Q: The target is a bacterial HPr domain-containing protein, with this sequence: MVEKEIWVENRLGLHARPAAQVAQLAQKFDGDIILEKDGARVNARDLLALLALDCPQGTRLVLRAIGPQAQEAAAAIFSLFARKFGEK

The binder is a nanobody, and it starts as: EVQLVESGGGLVQAGGSLRLSCAASGSISGIDVMGWYRQAPGKQRVVVASIVSSGETFYSNSVKGRFTISRDNAKNTVYLQMNSLKPEDTAVYYCWLLDQGLDSYWGQGTQVTVSS

Modelled complex:
């Protein structure tokens, strides 16, 4: 299992475009990929669940990845958040 | 086309050290993740360490504290410093790259053999 803190750093937060990027990236990897906000856990492949988390700029999330590709999935998703989904 | 070239493998005694390098060349539009996998005889290829472009690192539990991954973004090169090597580290080590378009690339591998 890989566990990492990540933050939503782009101005608009985890809205439809970044959420779609997260879901698309998560689908490339085998295993379970979970984002958690304040105890609420969602599957990173589930676009509607990601939007329902309601993650404005500054939100702290915990990324959890389990399974055969956990490390590479976590690294890829961490990188996507760190580069602000290509947004301001 | 992205090409990955590994170097630095070889034979070493247990307790010894090796440093692997992997240089990426070709049409690279942007690098998201670089990392190392290994495949021991008769085993599946498994991840060893990864590093993202912002510098954050990820390690498998079996190598944490012994291996250090680093990168030189200007040279598109990733390094794996392997210390305190054990016979169970014997494997072919593969360089891996994920670009920002979400395409993956693999090197041809370099053999690391740790004798007891």
């Amino acid at each position: 299992m890989v566990e990492k803190e990540i933050w939503v750093e782009n101005r608009l937060g985890l809205h439809a475009r970044p959420a779609a990027q997260v879901a698309q990236l998560a689908q490339k990897f085998d295993g379970d990929i979970i984002l958690e906000k304040d105890g609420a856990r969602v599957n990173a492949r589930d676009l509607l669940a990601l939007l329902a988390l309601d993650c404005p700029q500054g939100t702290r999330l915990v990324l959890r990845a389990i399974g055969p590709q956990a490390q590479e999935a976590a690294a890829a998703i961490f990188s996507l958040f760190a580069r602000k989904f290509g947004e301001k | 086309e992205v090409q990955l070239v590994e170097s630095g493998g070889g034979l070493v005694q247990a307790g010894g050290s090796l440093r692997l390098s992997c240089a990426a060349s070709g049409s690279i539009s942007g690098i998201d993740v670089m990392g190392w996998y290994r495949q021991a005889p008769g085993k599946q290829r498994v991840v060893v360490a990864s590093i993202v472009s912002s510098g954050e690192t990820f390690y498998s539990n079996s190598v944490k504290g012994r291996f250090t991954i680093s990168r030189d973004n200007a040279k598109n090169t990733v390094y794996l410093q392997m210390n305190s090597l054990k016979p169970e580290d014997t494997a072919v080590y593969y360089c891996w790259l994920l670009d920002q378009g979400l395409d993956s690339y693999w090197g041809q591998g370099t053999q690391v053999t740790v004798s007891s």

Where do the two meet?

A: Mainly along the target helix running from Gln71 to Arg83, with neighbouring strand residues Val2 and Lys4 and a second helix bearing Leu25 and Lys28. The nanobody uses all three CDR loops and some framework residues, numbered here sequentially rather than by an antibody scheme. All structures and binding outcomes here are computed predictions, not measurements.

Q: The first trial is Asp32Ile in CDR1. The binder's Asp32 forms a hydrogen bond with target Ser79 and a salt bridge with Arg83. Is the binder weaker or stronger with this mutation?

A: Weaker, by prediction, so Asp32 stays. No reliable binding pose emerges. Isoleucine has neither a charge nor a side chain that can hydrogen-bond, so it probably forfeits both interactions.

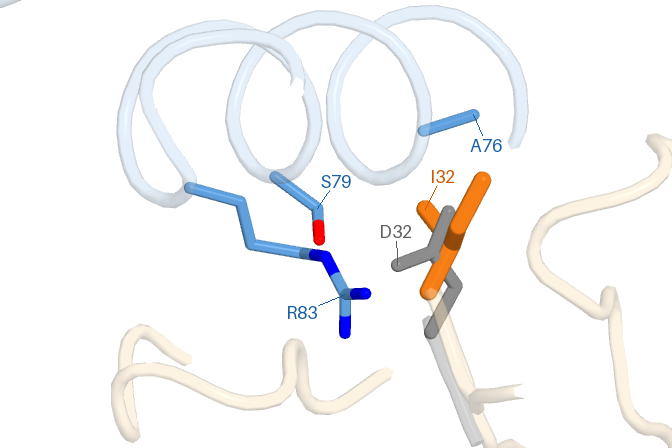
Asp32Ile, with the old side chain in gray, the new one in orange, and target Ala76, Ser79 and Arg83 in blue. Only one of the repeated predictions is pictured each time, with dashes for its possible hydrogen bonds; the text follows the consensus of the predictions, so the two can differ.

Q: In CDR2, Ser54 only grazes target Phe78 and Ala82. Tell me whether Ser54Val affects binding.

A: It seems to: predicted binding improves, and this becomes the best design so far. Val54 rests against Ala82. A small hydrophobic side chain is probably a better partner for that alanine's methyl group than a hydroxyl is.

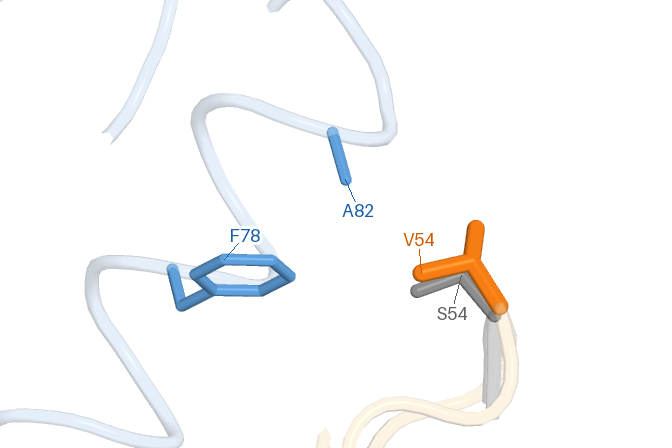
Ser54Val beside target Phe78 and Ala82.

Q: Next come Ser53Asp and Leu102Met together. Ser53 in CDR2 brushes target Ser79, while Leu102 in CDR3 lies against target Leu25 and Lys28. Does this variant hold on more tightly?

A: Seemingly yes, by a large predicted margin, and both mutations carry forward. Met102 keeps leucine's contacts and also reaches target Gln21 and Gln24, whereas Asp53 has no consistent contact. The longer, flexible methionine may follow the helix surface better, but the trial cannot apportion the credit.

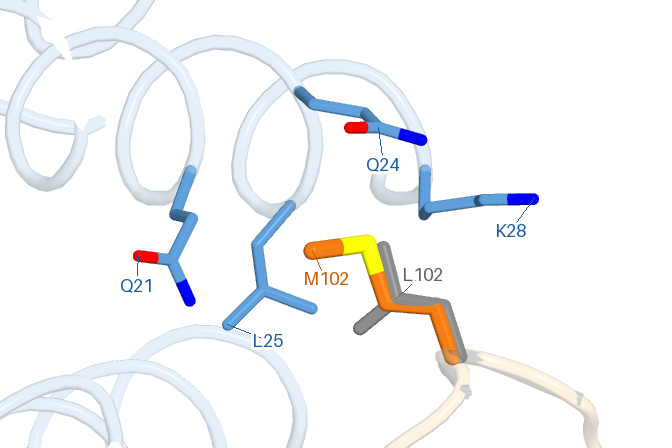
Leu102Met with target Gln21, Gln24, Leu25 and Lys28.

Q: The binder's Asp32 now sits against target Ser79, with backbone and side-chain hydrogen bonds, and still pairs with Arg83. How does Asp32Thr stack up against the best design so far?

A: Far behind it in the predictions. Thr32 scarcely reaches Ser79. The binder's Asp53 picks up a hydrogen bond to that serine, but its Val47 and Gln100 lose contact with target Glu72 and Arg83, respectively. A neutral hydroxyl is apparently no substitute for the carboxylate.

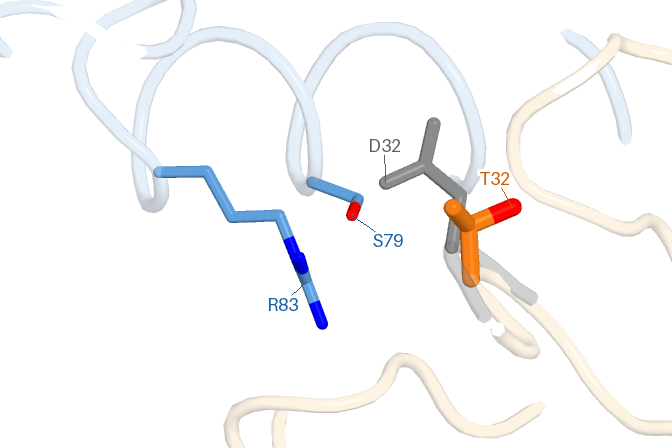
Asp32Thr near target Ser79 and Arg83.

Q: The binder's Val54 touches target Ala82, and its Met102 spans Gln21, Gln24, Leu25 and Lys28. Weaker or stronger with Val54Gly and Met102Leu?

A: Much weaker, as modelled, with no dependable pose. Glycine removes the side chain that meets Ala82 and may loosen CDR2, while leucine probably gives up methionine's extra reach. Either or both could be responsible, and neither is kept.

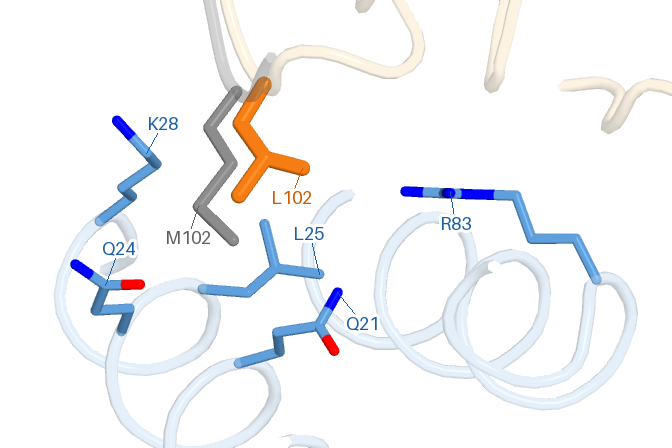
Met102Leu with target Gln21, Gln24, Leu25 and Lys28.

Q: Ser104 in CDR3 makes no lasting contact with the target. Tell me whether Ser104Lys affects binding.

A: It seems to: computed binding improves, so Lys104 joins the best design so far. It lies against target Lys28 and Phe29 and hydrogen-bonds to the Lys28 backbone. The binder's Asp32 also settles against Arg83. Lysine's length probably lets it cross a gap that serine cannot, offering both a hydrocarbon stem and a hydrogen-bond donor.

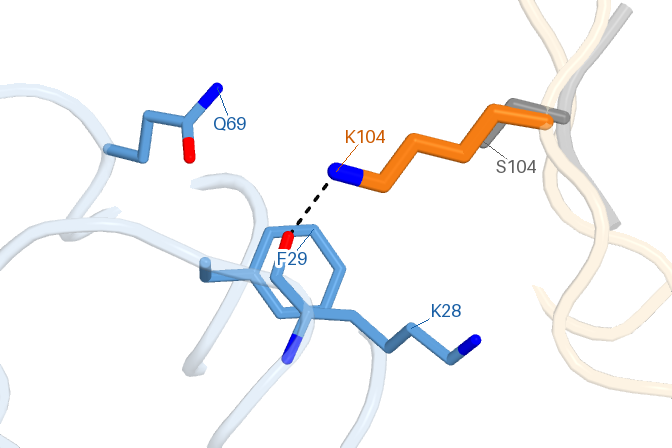
Ser104Lys beside target Lys28, Phe29 and Gln69.

Q: Phe58 in CDR2 contacts target Val2 and Lys4 on the strand, and Gln71, Ala74, Ala75 and Phe78 on the helix. Does the Phe58Ile variant hold on more tightly?

A: Seemingly not; its predicted grip loosens greatly. Ile58 misses Lys4 and Phe78, and a hydrogen bond from binder Ser60 to Gln71 disappears. Being hydrophobic appears insufficient here, perhaps because covering this patch takes a broad, flat ring.

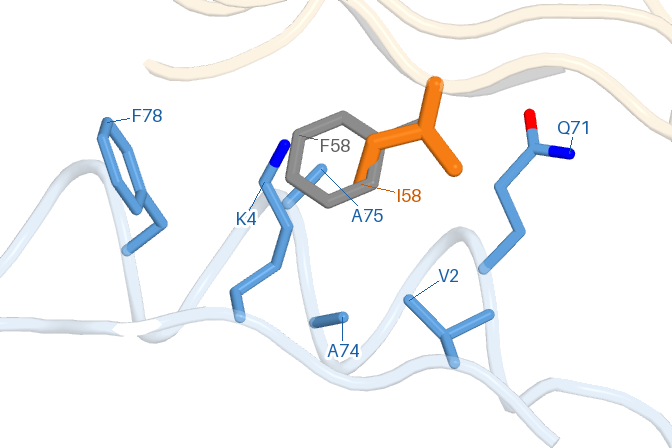
Phe58Ile among target Val2, Lys4, Gln71, Ala74, Ala75 and Phe78.

Q: Phe58Trp puts a larger ring on that same patch. How does it compare with the best design so far?

A: Roughly level in predicted binding, so Phe58 stays. Trp58 keeps target Lys4, Gln71, Ala75 and Phe78 but loses Val2 and Ala74, and binder Ser60 again loses its hydrogen bond. Taken with isoleucine, this suggests that an aromatic ring reaching Lys4 and Phe78 matters, while extra bulk adds nothing.

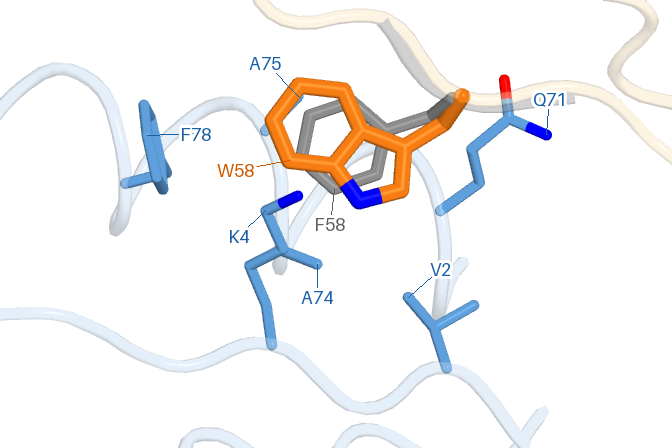
Phe58Trp among target Val2, Lys4, Gln71, Ala74, Ala75 and Phe78.

Q: In CDR2, Ser50 nestles against target Gln71 with backbone and side-chain hydrogen bonds, and Asp53 now hydrogen-bonds to target Ser79. Weaker or stronger with Ser50Phe and Asp53Asn?

A: Far weaker, by prediction. Phe50 touches Gln71 and Glu72 without hydrogen bonds, and Asn53 only skims Ser79. Binder Phe58 and Ser60 lose their hold on Gln71, and Lys104 no longer lies against Lys28. New contacts from binder Tyr59 to Gln71 and Trp96 to Phe29 do not compensate. The ring may crowd the area around Gln71, though the lost charge at position 53 could contribute.

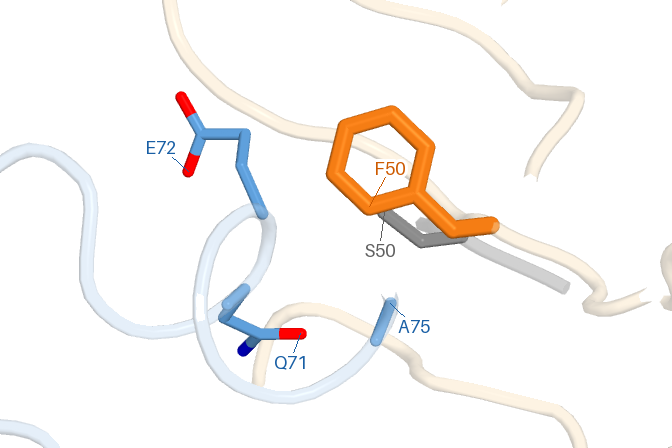
Ser50Phe beside target Gln71, Glu72 and Ala75.

Q: The binder's Glu56 forms a salt bridge with target Lys4 and leans on both Lys4 and Phe78, partners it shares with Phe58. Tell me whether Glu56Gln with Phe58Asn affects binding.

A: It seems to: predicted binding weakens sharply, and the variant cannot be placed with confidence. One mutation removes a charge and the other an aromatic ring, probably stripping the same patch of two kinds of support. Their separate costs are unknown.

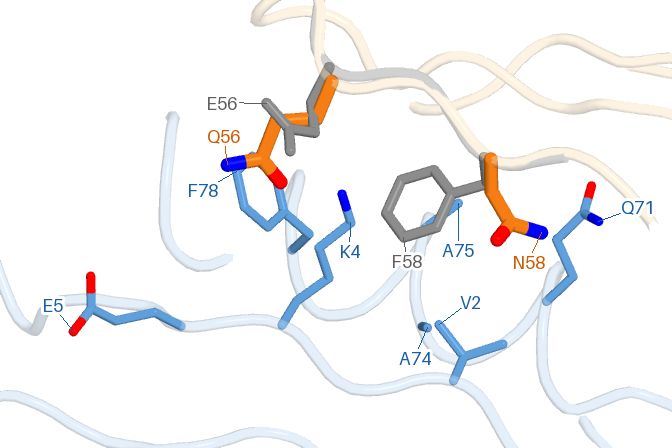
Phe58Asn and Glu56Gln, laid onto the earlier design's pose, near target Val2, Lys4, Gln71 and Phe78.

Q: Leu98 in CDR3 rests on target Ala76. Does the Leu98Ile variant hold on more tightly?

A: Seemingly not; its modelled grip loosens. Ile98 contacts target Phe29 instead of Ala76, and binder Ser60 loses its hydrogen bond to Gln71. The two side chains are the same size, so branching nearer the backbone probably spoils the fit.

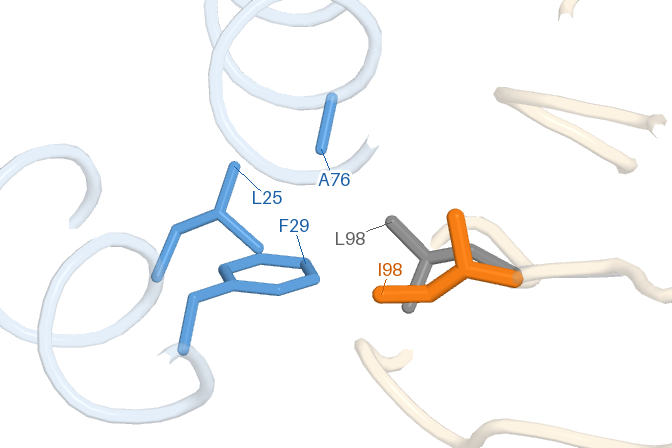
Leu98Ile with target Leu25, Phe29 and Ala76.

Q: Val52 in CDR2 sits against target Ala75, Phe78 and Ser79. How does Val52Asp stack up against the best design so far?

A: Far behind it in computed binding, with no convincing pose. Pressing a carboxylate against this largely nonpolar spot would probably cost it its surrounding water without supplying an opposite charge.

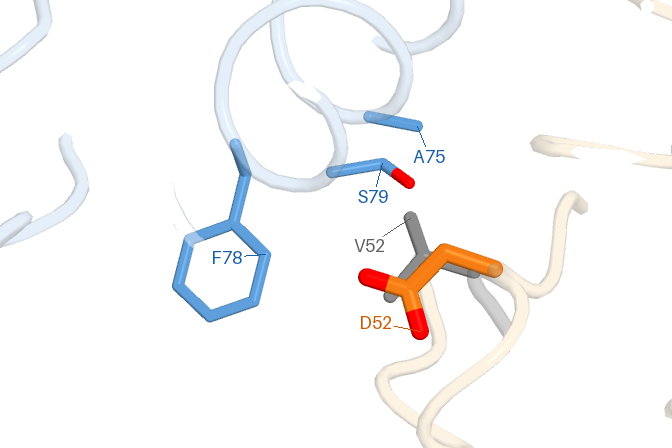
Val52Asp facing target Ala75, Phe78 and Ser79.

Q: The binder's Thr57 only brushes target Lys4, while neighbouring Phe58 bridges the strand and helix. Weaker or stronger with Thr57Arg and Phe58Asn?

A: Much weaker, as predicted, and the pose is again uncertain. Both variants containing Asn58 fare badly, which fits a need for the ring, but neither isolates that mutation. Arg57 might also be repelled by the positive Lys4.

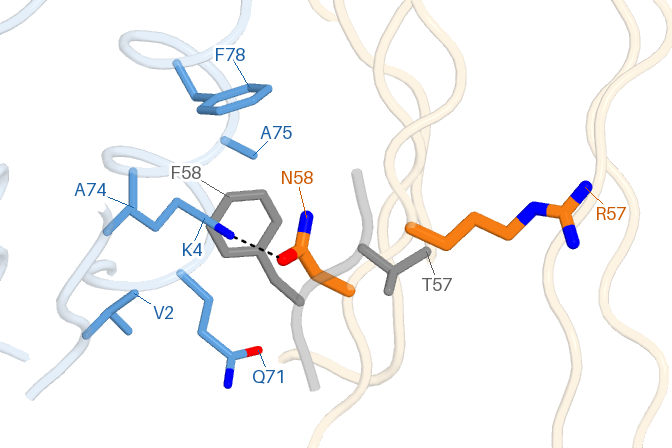
Phe58Asn and Thr57Arg near target Val2, Lys4, Gln71 and Phe78.

Q: Back to the binder's Val52, on target Ala75, Phe78 and Ser79. Tell me whether Val52Ile affects binding.

A: It seems to: predicted binding weakens greatly. Ile52 touches the same residues, but binder Val54 loses contact with Ala82, Glu56 no longer leans on Lys4, and Ser60 loses its hydrogen bond to Gln71. One extra carbon may be enough to wedge the surrounding loop away from the target.

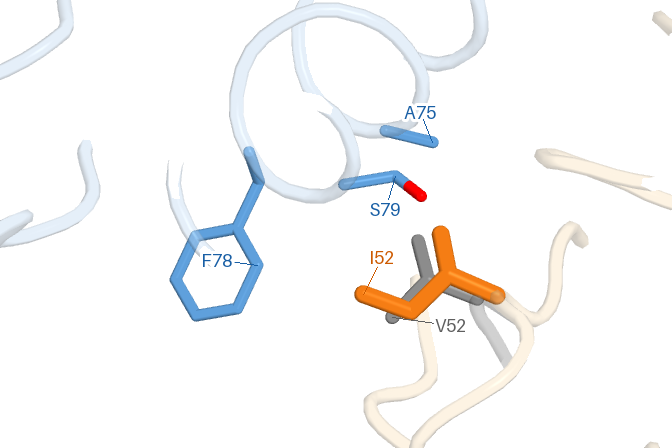
Val52Ile facing target Ala75, Phe78 and Ser79.

Q: Ser50Arg replaces the binder serine that hydrogen-bonds to target Gln71. Does this variant hold on more tightly?

A: Seemingly not; its predicted grip is far looser, and no trustworthy pose emerges. Arginine can donate hydrogen bonds but, like phenylalanine, is much larger than serine. Lack of room would account for both results.

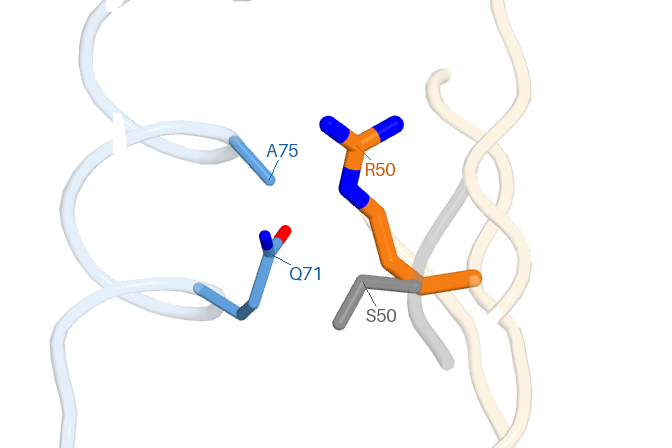
Ser50Arg beside target Gln71 and Ala75.

Q: The binder's Asp32 lies against target Ser79 and Arg83, with its hydrogen bonds and salt bridge. How does Asp32Gln compare with the best design so far?

A: Behind it, by prediction. Gln32 makes only glancing contact with target Leu25, Ala76, Ser79 and Arg83. Binder Asp53 takes over the salt bridge to Arg83, which may soften the loss. As with isoleucine and threonine, a neutral residue seems unable to do aspartate's job.

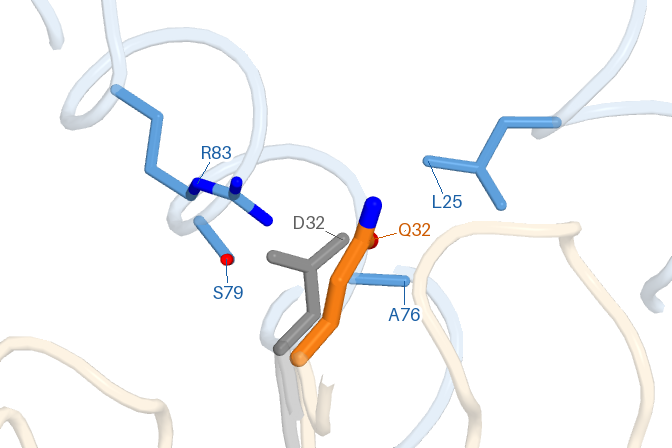
Asp32Gln with target Leu25, Ala76, Ser79 and Arg83.

Q: The binder's Val54 meets target Ala82, and its Met102 now lies along Gln21, Gln24 and Leu25. Weaker or stronger with Val54Trp and Met102Gln?

A: Far weaker, as modelled, without a reliable pose to show why. Tryptophan may be too bulky beside Ala82, and glutamine, though close to methionine in length, may be too polar for Leu25. The two effects cannot be separated.

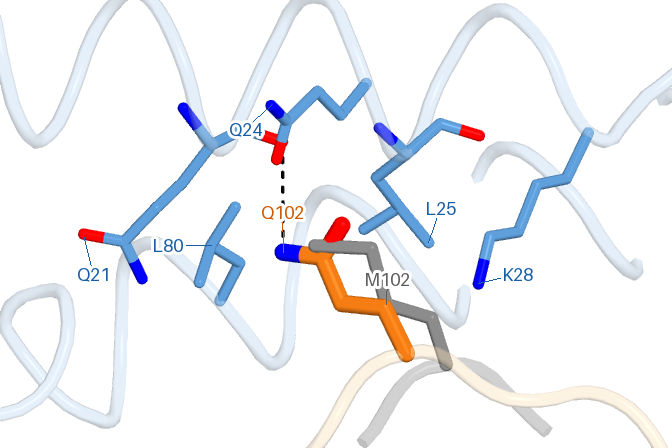
Met102Gln near target Gln21, Gln24, Leu25 and Lys28.

Q: The binder's Asp32 holds target Ser79 and Arg83, while its Lys104 engages Lys28 and Phe29. Tell me whether Asp32Gln with Lys104Leu affects binding.

A: It seems to: predicted binding weakens greatly, leaving no clear pose. The drop is larger than with Asp32Gln alone, suggesting that Lys104Leu adds a cost. Leucine is shorter, and its side chain cannot hydrogen-bond to the Lys28 backbone.

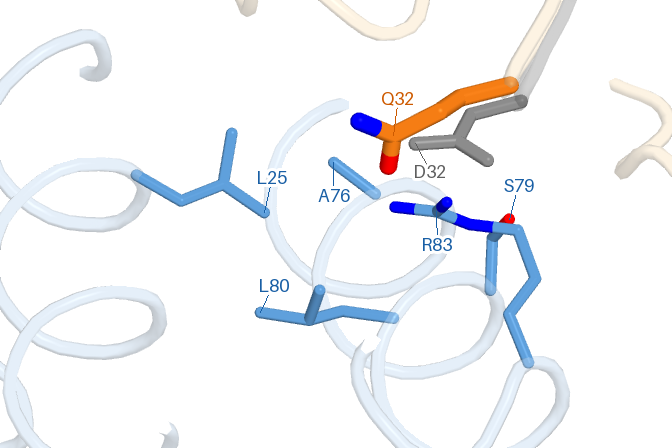
Asp32Gln near target Leu25, Ala76, Ser79, Leu80 and Arg83.

Q: Which design comes out best overall?

A: The one carrying Ser53Asp, Ser54Val, Leu102Met and Ser104Lys. It is predicted to bind far better than the starting design, and its interface is modelled with confidence. Its sequence is: EVQLVESGGGLVQAGGSLRLSCAASGSISGIDVMGWYRQAPGKQRVVVASIVDVGETFYSNSVKGRFTISRDNAKNTVYLQMNSLKPEDTAVYYCWLLDQGMDKYWGQGTQVTVSS

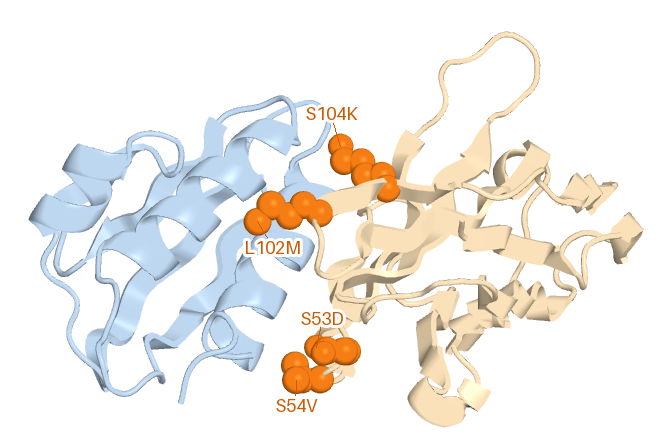
The whole final complex, with the target in pale blue, the binder in pale orange, and side chains that differ from the start as orange spheres.

Q: So what does this target want from a binder?

A: The predictions favor a close fit along the target's Gln71 to Arg83 helix. On the binder, that means aspartate at 32 for Ser79 and Arg83, a small hydrogen-bonding residue at 50 for Gln71, valine at 52 against Ala75 and Phe78, and leucine at 98 on Ala76. Position 58 does best with an aromatic ring reaching Lys4 and Phe78, alongside the salt bridge from binder Glu56.

Around that core, they favor a small hydrophobic residue at 54 for Ala82, and lysine at 104 for Lys28 and Phe29. Methionine at 102, lying along the second helix, is favored together with aspartate at 53, though neither is assessed alone.

They argue against removing the charge at 32, adding bulk at 50, adding charge or bulk at 52, and losing the ring at 58. Even conservative swaps need care, since isoleucine at either 52 or 98 weakens predicted binding.